# Editing a nanobody against a phage transcriptional regulator

The target, a phage transcriptional regulator from Enterobacterales: MKHPAVERAIQIAGSQKSLAVAIGRPQSLISSWLNCKKKVSAKSVPEIVDLTNGEVLAHELRPDLPRVFPAPKD

The starting binder, a 122-residue nanobody: QVQLVESGGGLVQAGGSLRLSCAASGSISSIYRAGWYRQAPGKQRELVAVIFSNGRTDYADSVEGRSTISSDNAKNTVYLQLSSLKPEDTAVYYCNAIIRTSGPGGRPGEYWGQGTQVTVSS

The site was a largely helical surface, with nonpolar target residues I12, V21, A22 and L51 alongside polar N53 and acidic E47 and E55. All three of the binder's complementarity-determining regions (CDRs) reached it. Numbering is sequential along each chain and follows no antibody scheme.

All structures and binding effects described here were computed, not measured. Each trial edited the best binder so far, called the reference.

## CDR3 at target I12

Relative to the starting reference, I98R in trial 1 was predicted to bind far worse. Binder I98 had packed against target I12, whereas the arginine variant could not be placed reliably. Trading a compact hydrophobic side chain for a long, charged one may have cost that contact.

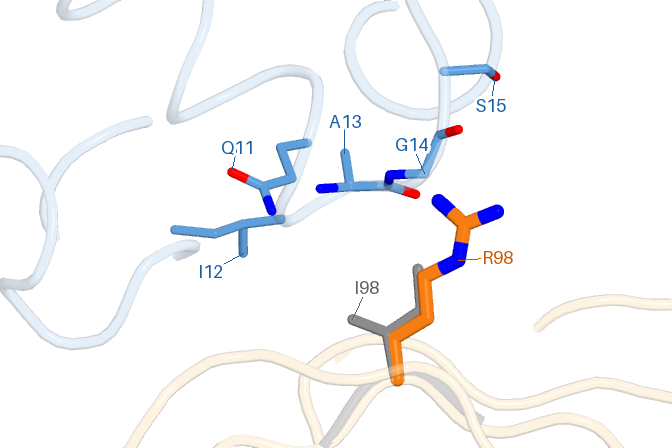
I98R overlaid on the reference pose near target I12 and G14, with the old side chain gray, the new one orange and target residues blue. Here and below, any dashes link polar atoms that lie close in one sampled model; the text follows the consensus of the predictions, so the two can differ.

## The aromatic residues of CDR1 and CDR2

Were the binder to take on F52Y+S53Q+D58E, trial 2 predicted, the result would be a large loss of binding. Binder F52 had lain against target S18, V21, A22 and L51, while S53 grazed target L51 and D58 met target V21. No dependable complex emerged. A tyrosine hydroxyl might suit this mostly nonpolar patch poorly, but its effect was not isolated.

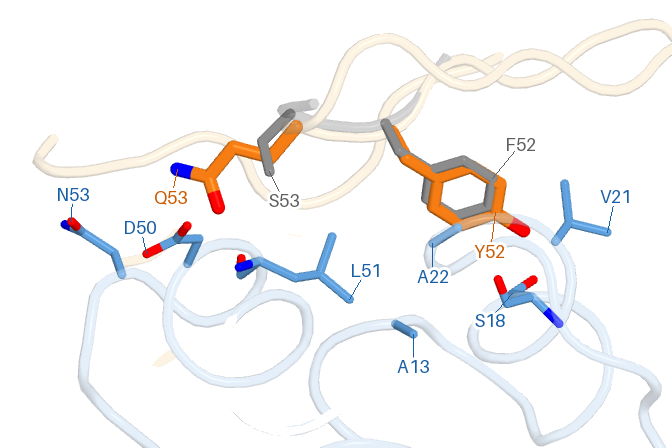
F52Y+S53Q overlaid on the reference pose near target V21, A22 and L51.

The Y32G+F52W+I98T change in trial 3 hurt predicted binding severely. Binder Y32 had packed against target I12 and T52 and hydrogen-bonded to target E55. Glycine removed that side chain, threonine offered target I12 less nonpolar surface, and tryptophan enlarged the CDR2 ring. Any of these could have left the variant without a clear binding mode.

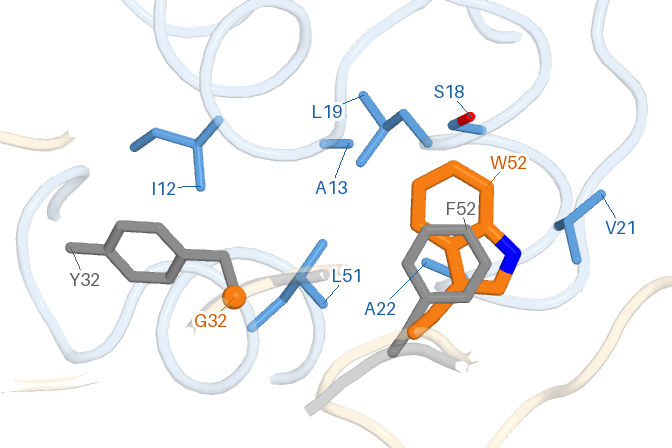
Y32G+F52W overlaid on the reference pose near target I12, V21 and L51.

In trial 4, Y32T seemed from the prediction to be unfavorable to binding. The variant's placement was uncertain. Threonine kept a hydroxyl but was probably too short to span target I12, T52 and E55 as tyrosine had.

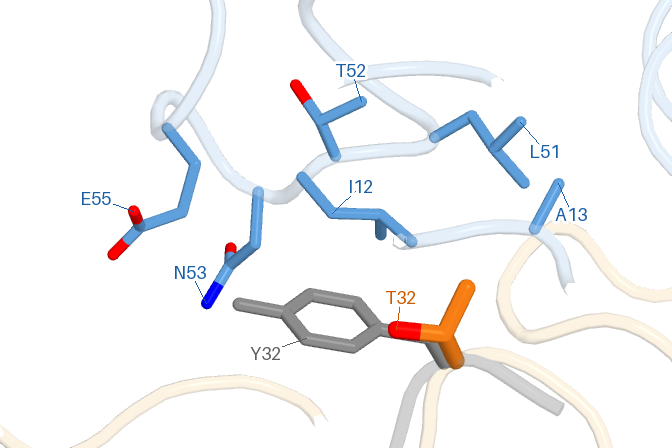
Y32T beside target I12, T52 and E55.

When introduced in trial 5, Y32F+F52Y greatly impaired modelled binding. The edits removed the hydroxyl available to target E55 and added one at the patch around target V21, and no convincing complex resulted. Keeping both rings aromatic was therefore not enough, although neither edit could be blamed alone.

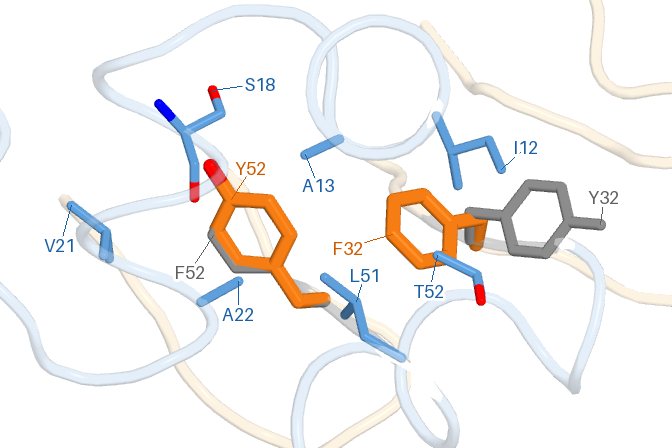
Y32F+F52Y overlaid on the reference pose near target I12, V21 and L51.

## CDR1 along target N53 and E55

Applied in trial 6, S30F was predicted to be highly beneficial for binding. Binder S30 had hydrogen-bonded to target N53, and phenylalanine packed against that residue instead. A surface hydrogen bond often contributes little because water competes for it, so the broad ring may have offered more. The S30F variant became the reference.

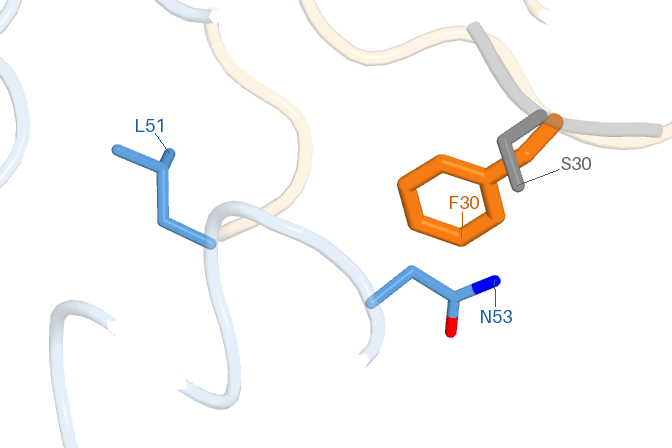
S30F beside target L51 and N53.

Relative to this new reference, Y32I+A34V in trial 7 was expected to bind far worse. Isoleucine kept the packing against target I12 but lost tyrosine's contacts with target T52 and E55, including the hydrogen bond. Binder residue 34 had no stable target contact before or after. The lost tyrosine contacts offered the simpler explanation, though valine might have acted indirectly.

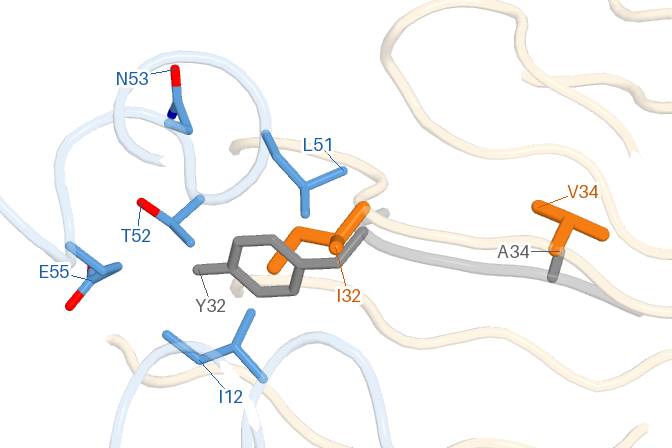
Y32I+A34V with target I12, T52 and E55.

## The target backbone from Q11 to G14

Were the reference to take on R33Y+I98R, trial 8 predicted, binding would improve. In the reference, binder R33 hydrogen-bonded to target S18 and the backbone of target A13, and its tyrosine replacement only brushed them. Binder I98, by now merely skimming target Q11 through G14, gave way to an arginine that hydrogen-bonded to the backbone of target Q11 and I12 and packed along target I12, A13 and G14.

Elsewhere, binder N54 gained packing with target D50, binder R56 gained packing with target G24 and a salt bridge to target E47, and binder F52 lost contact with target S18. Arginine plausibly suited the end of this target helix, where backbone carbonyls can accept hydrogen bonds. The contrast with trial 1 suggested that it needed F30, Y33 or both in the binder. Both edits were carried forward.

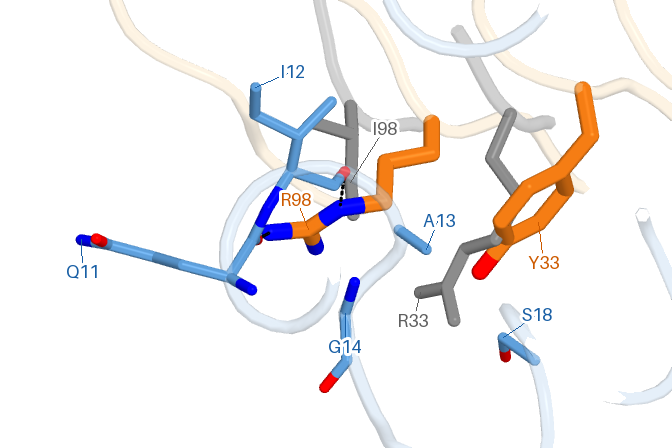
R33Y+I98R beside target Q11, I12, A13, G14 and S18.

The Y32I+S53R+R98V change in trial 9 hurt computed binding badly. Valine could not reproduce binder R98's side-chain hydrogen bonds, nor isoleucine the bond from Y32 to target E55. Binder S53, which now bonded to the backbone of target L51, was replaced too. With no reliable structure, these effects could not be separated.

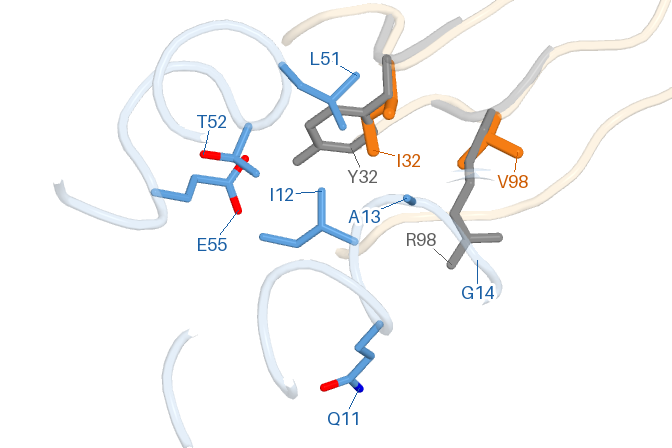
Y32I+R98V overlaid on the reference pose near target Q11, I12 and E55.

Placed in the reference in trial 10, F52L+R98H+R100N appeared strongly unfavorable to predicted binding. Binder R100 had formed a salt bridge with target E55, which neutral asparagine could not supply. Histidine lacked arginine's reach at position 98, and leucine offered less surface to target V21, A22 and L51. The variant found no settled position.

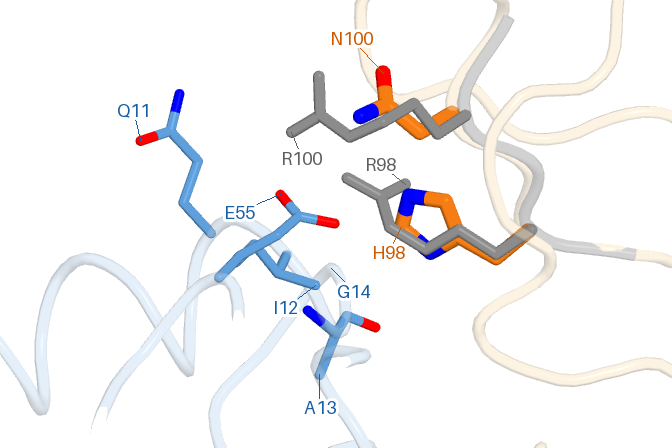
R98H+R100N overlaid on the reference pose near target Q11, I12 and E55.

When introduced in trial 11, Y32R+F52L+R98K sharply impaired modelled binding. Two contacting aromatic rings were lost, and the bound arrangement became uncertain. Lysine kept the charge at binder position 98 but lacked the flat guanidinium group that may have let arginine bridge target Q11 and I12.

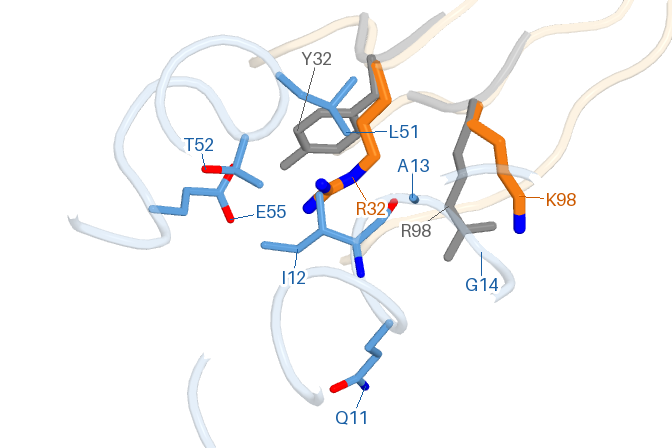
Y32R+R98K overlaid on the reference pose near target Q11, I12 and T52.

Applied in trial 12, D58N+R98V was predicted to be very detrimental to binding. Asparagine roughly preserved the shape of binder D58, which had rested on target V21, whereas valine removed the donors to the target backbone. Valine was thus the likelier cause, but no trustworthy complex was available to confirm it.

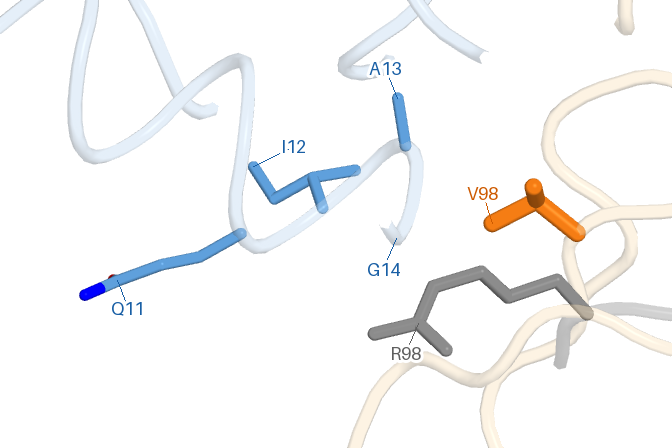
R98V beside target Q11, I12, A13 and G14.

Relative to the reference, R98P alone in trial 13 was predicted to bind far worse. Proline could not donate hydrogen bonds to target Q11 and I12, and its ring may also have distorted the base of CDR3. The variant had no well-defined placement.

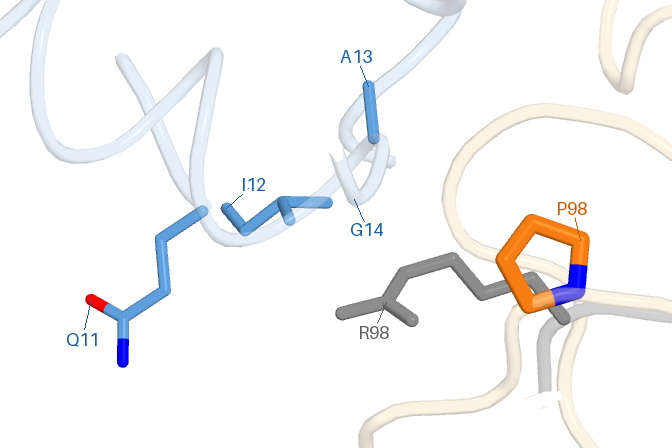
R98P overlaid on the reference pose near target Q11 through G14.

## Around target L51 and I12

Were the reference to take on Y32I+S53R+P108F, trial 14 predicted, the result would be better binding. Binder residue 32 gave up target I12, T52 and E55 to pack against target L51. Binder R53 exchanged serine's backbone hydrogen bond with target L51 for packing against target L51 and N53 and a hydrogen bond to the latter. Binder F108 met target I12, as proline had, and binder F30 extended its packing to target T52 and E55.

Y32I had accompanied large predicted losses in trials 7 and 9. Here, with R98 retained, the binder's F30 and F108 may have covered the surface that tyrosine vacated. No edit was isolated, and all three were carried forward.

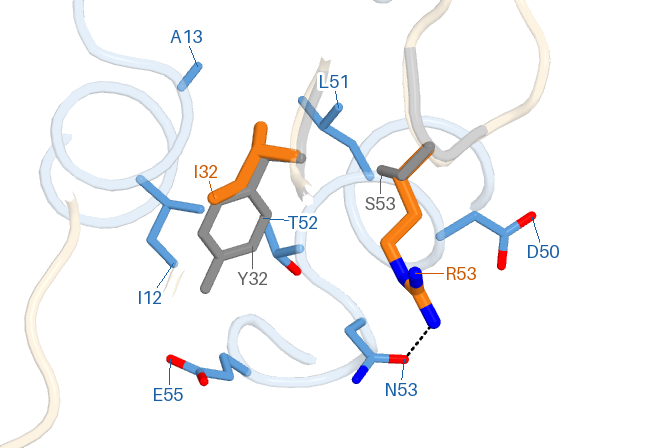
Y32I+S53R beside target L51, T52, N53 and E55.

The R98I change in trial 15 hurt predicted binding greatly. Restoring the original isoleucine removed the side chain that bonded to target Q11 and I12 and left no reliable complex. This single edit showed that the predictions now depended on the same arginine they had disfavored in the starting binder.

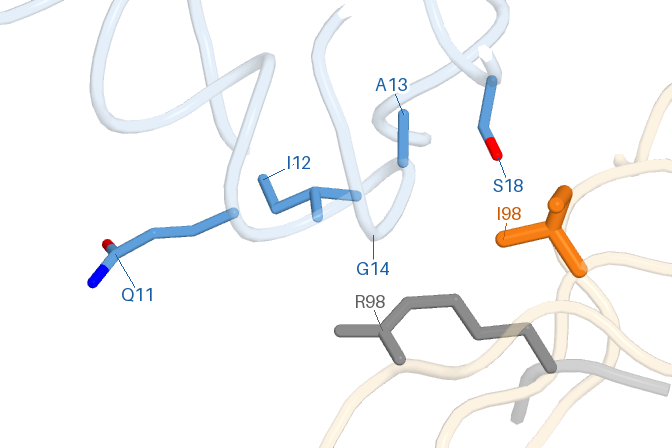
R98I beside target Q11, I12, A13 and G14.

## Around target E47 and T52

In trial 16, F30N+R56G seemed highly unfavorable to computed binding. Asparagine only grazed target T52, N53 and E55, where binder F30 had packed. Binder R56 had hydrogen-bonded to the backbone of target A22 and I23, packed from target A22 to G24 and paired with target E47, while glycine scarcely reached target A22. The binder also shifted, losing N54's bond to the backbone of target E47 and R98's packing against target A13. Either edit could have loosened the interface, and neither was kept.

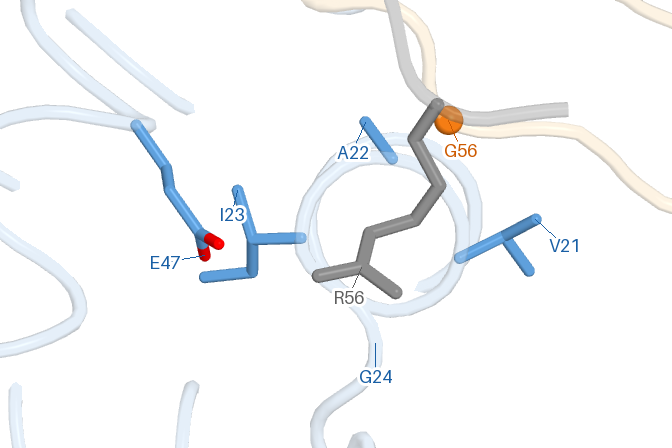
R56G beside target A22, I23, G24 and E47.

## The whole interface

The best design came from trial 14 and carried S30F+Y32I+R33Y+S53R+I98R+P108F. It was predicted to bind far better than the starting nanobody, with a confidently modelled interface.

Its sequence: QVQLVESGGGLVQAGGSLRLSCAASGSISFIIYAGWYRQAPGKQRELVAVIFRNGRTDYADSVEGRSTISSDNAKNTVYLQLSSLKPEDTAVYYCNARIRTSGPGGRFGEYWGQGTQVTVSS

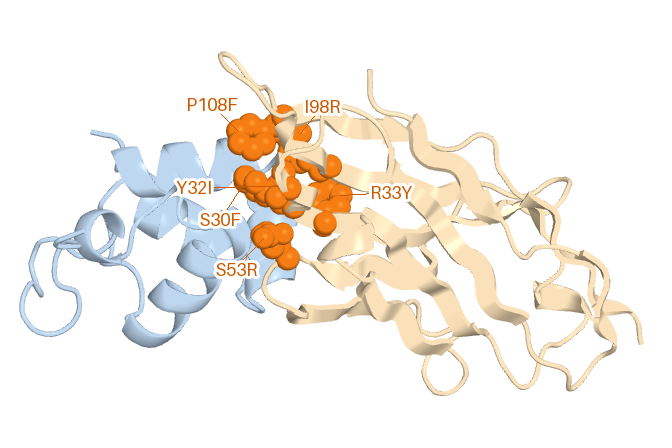
The final complex, with the target pale blue, the binder pale orange and side chains that differ from the start as orange spheres.

The predictions favored a binder that combined nonpolar packing with arginines reaching the target's backbone and acidic groups. Single edits gave the clearest support to an aromatic ring at binder position 30, against target N53, and to arginine at 98, at the backbone of target Q11 and I12, though arginine was favored only in designs carrying F30 and Y33. The binder's I32, R53 and F108 were favored as a set, covering target L51, N53 and I12.

The favored designs also kept binder F52 on the nonpolar patch around target V21, R56 opposite target E47 and R100 opposite target E55, although these were edited only in combinations. The predictions argued against replacing R98 once it engaged the backbone, against combinations that altered F52 or shortened R56 or R100, and against removing Y32 without other residues taking over its contacts.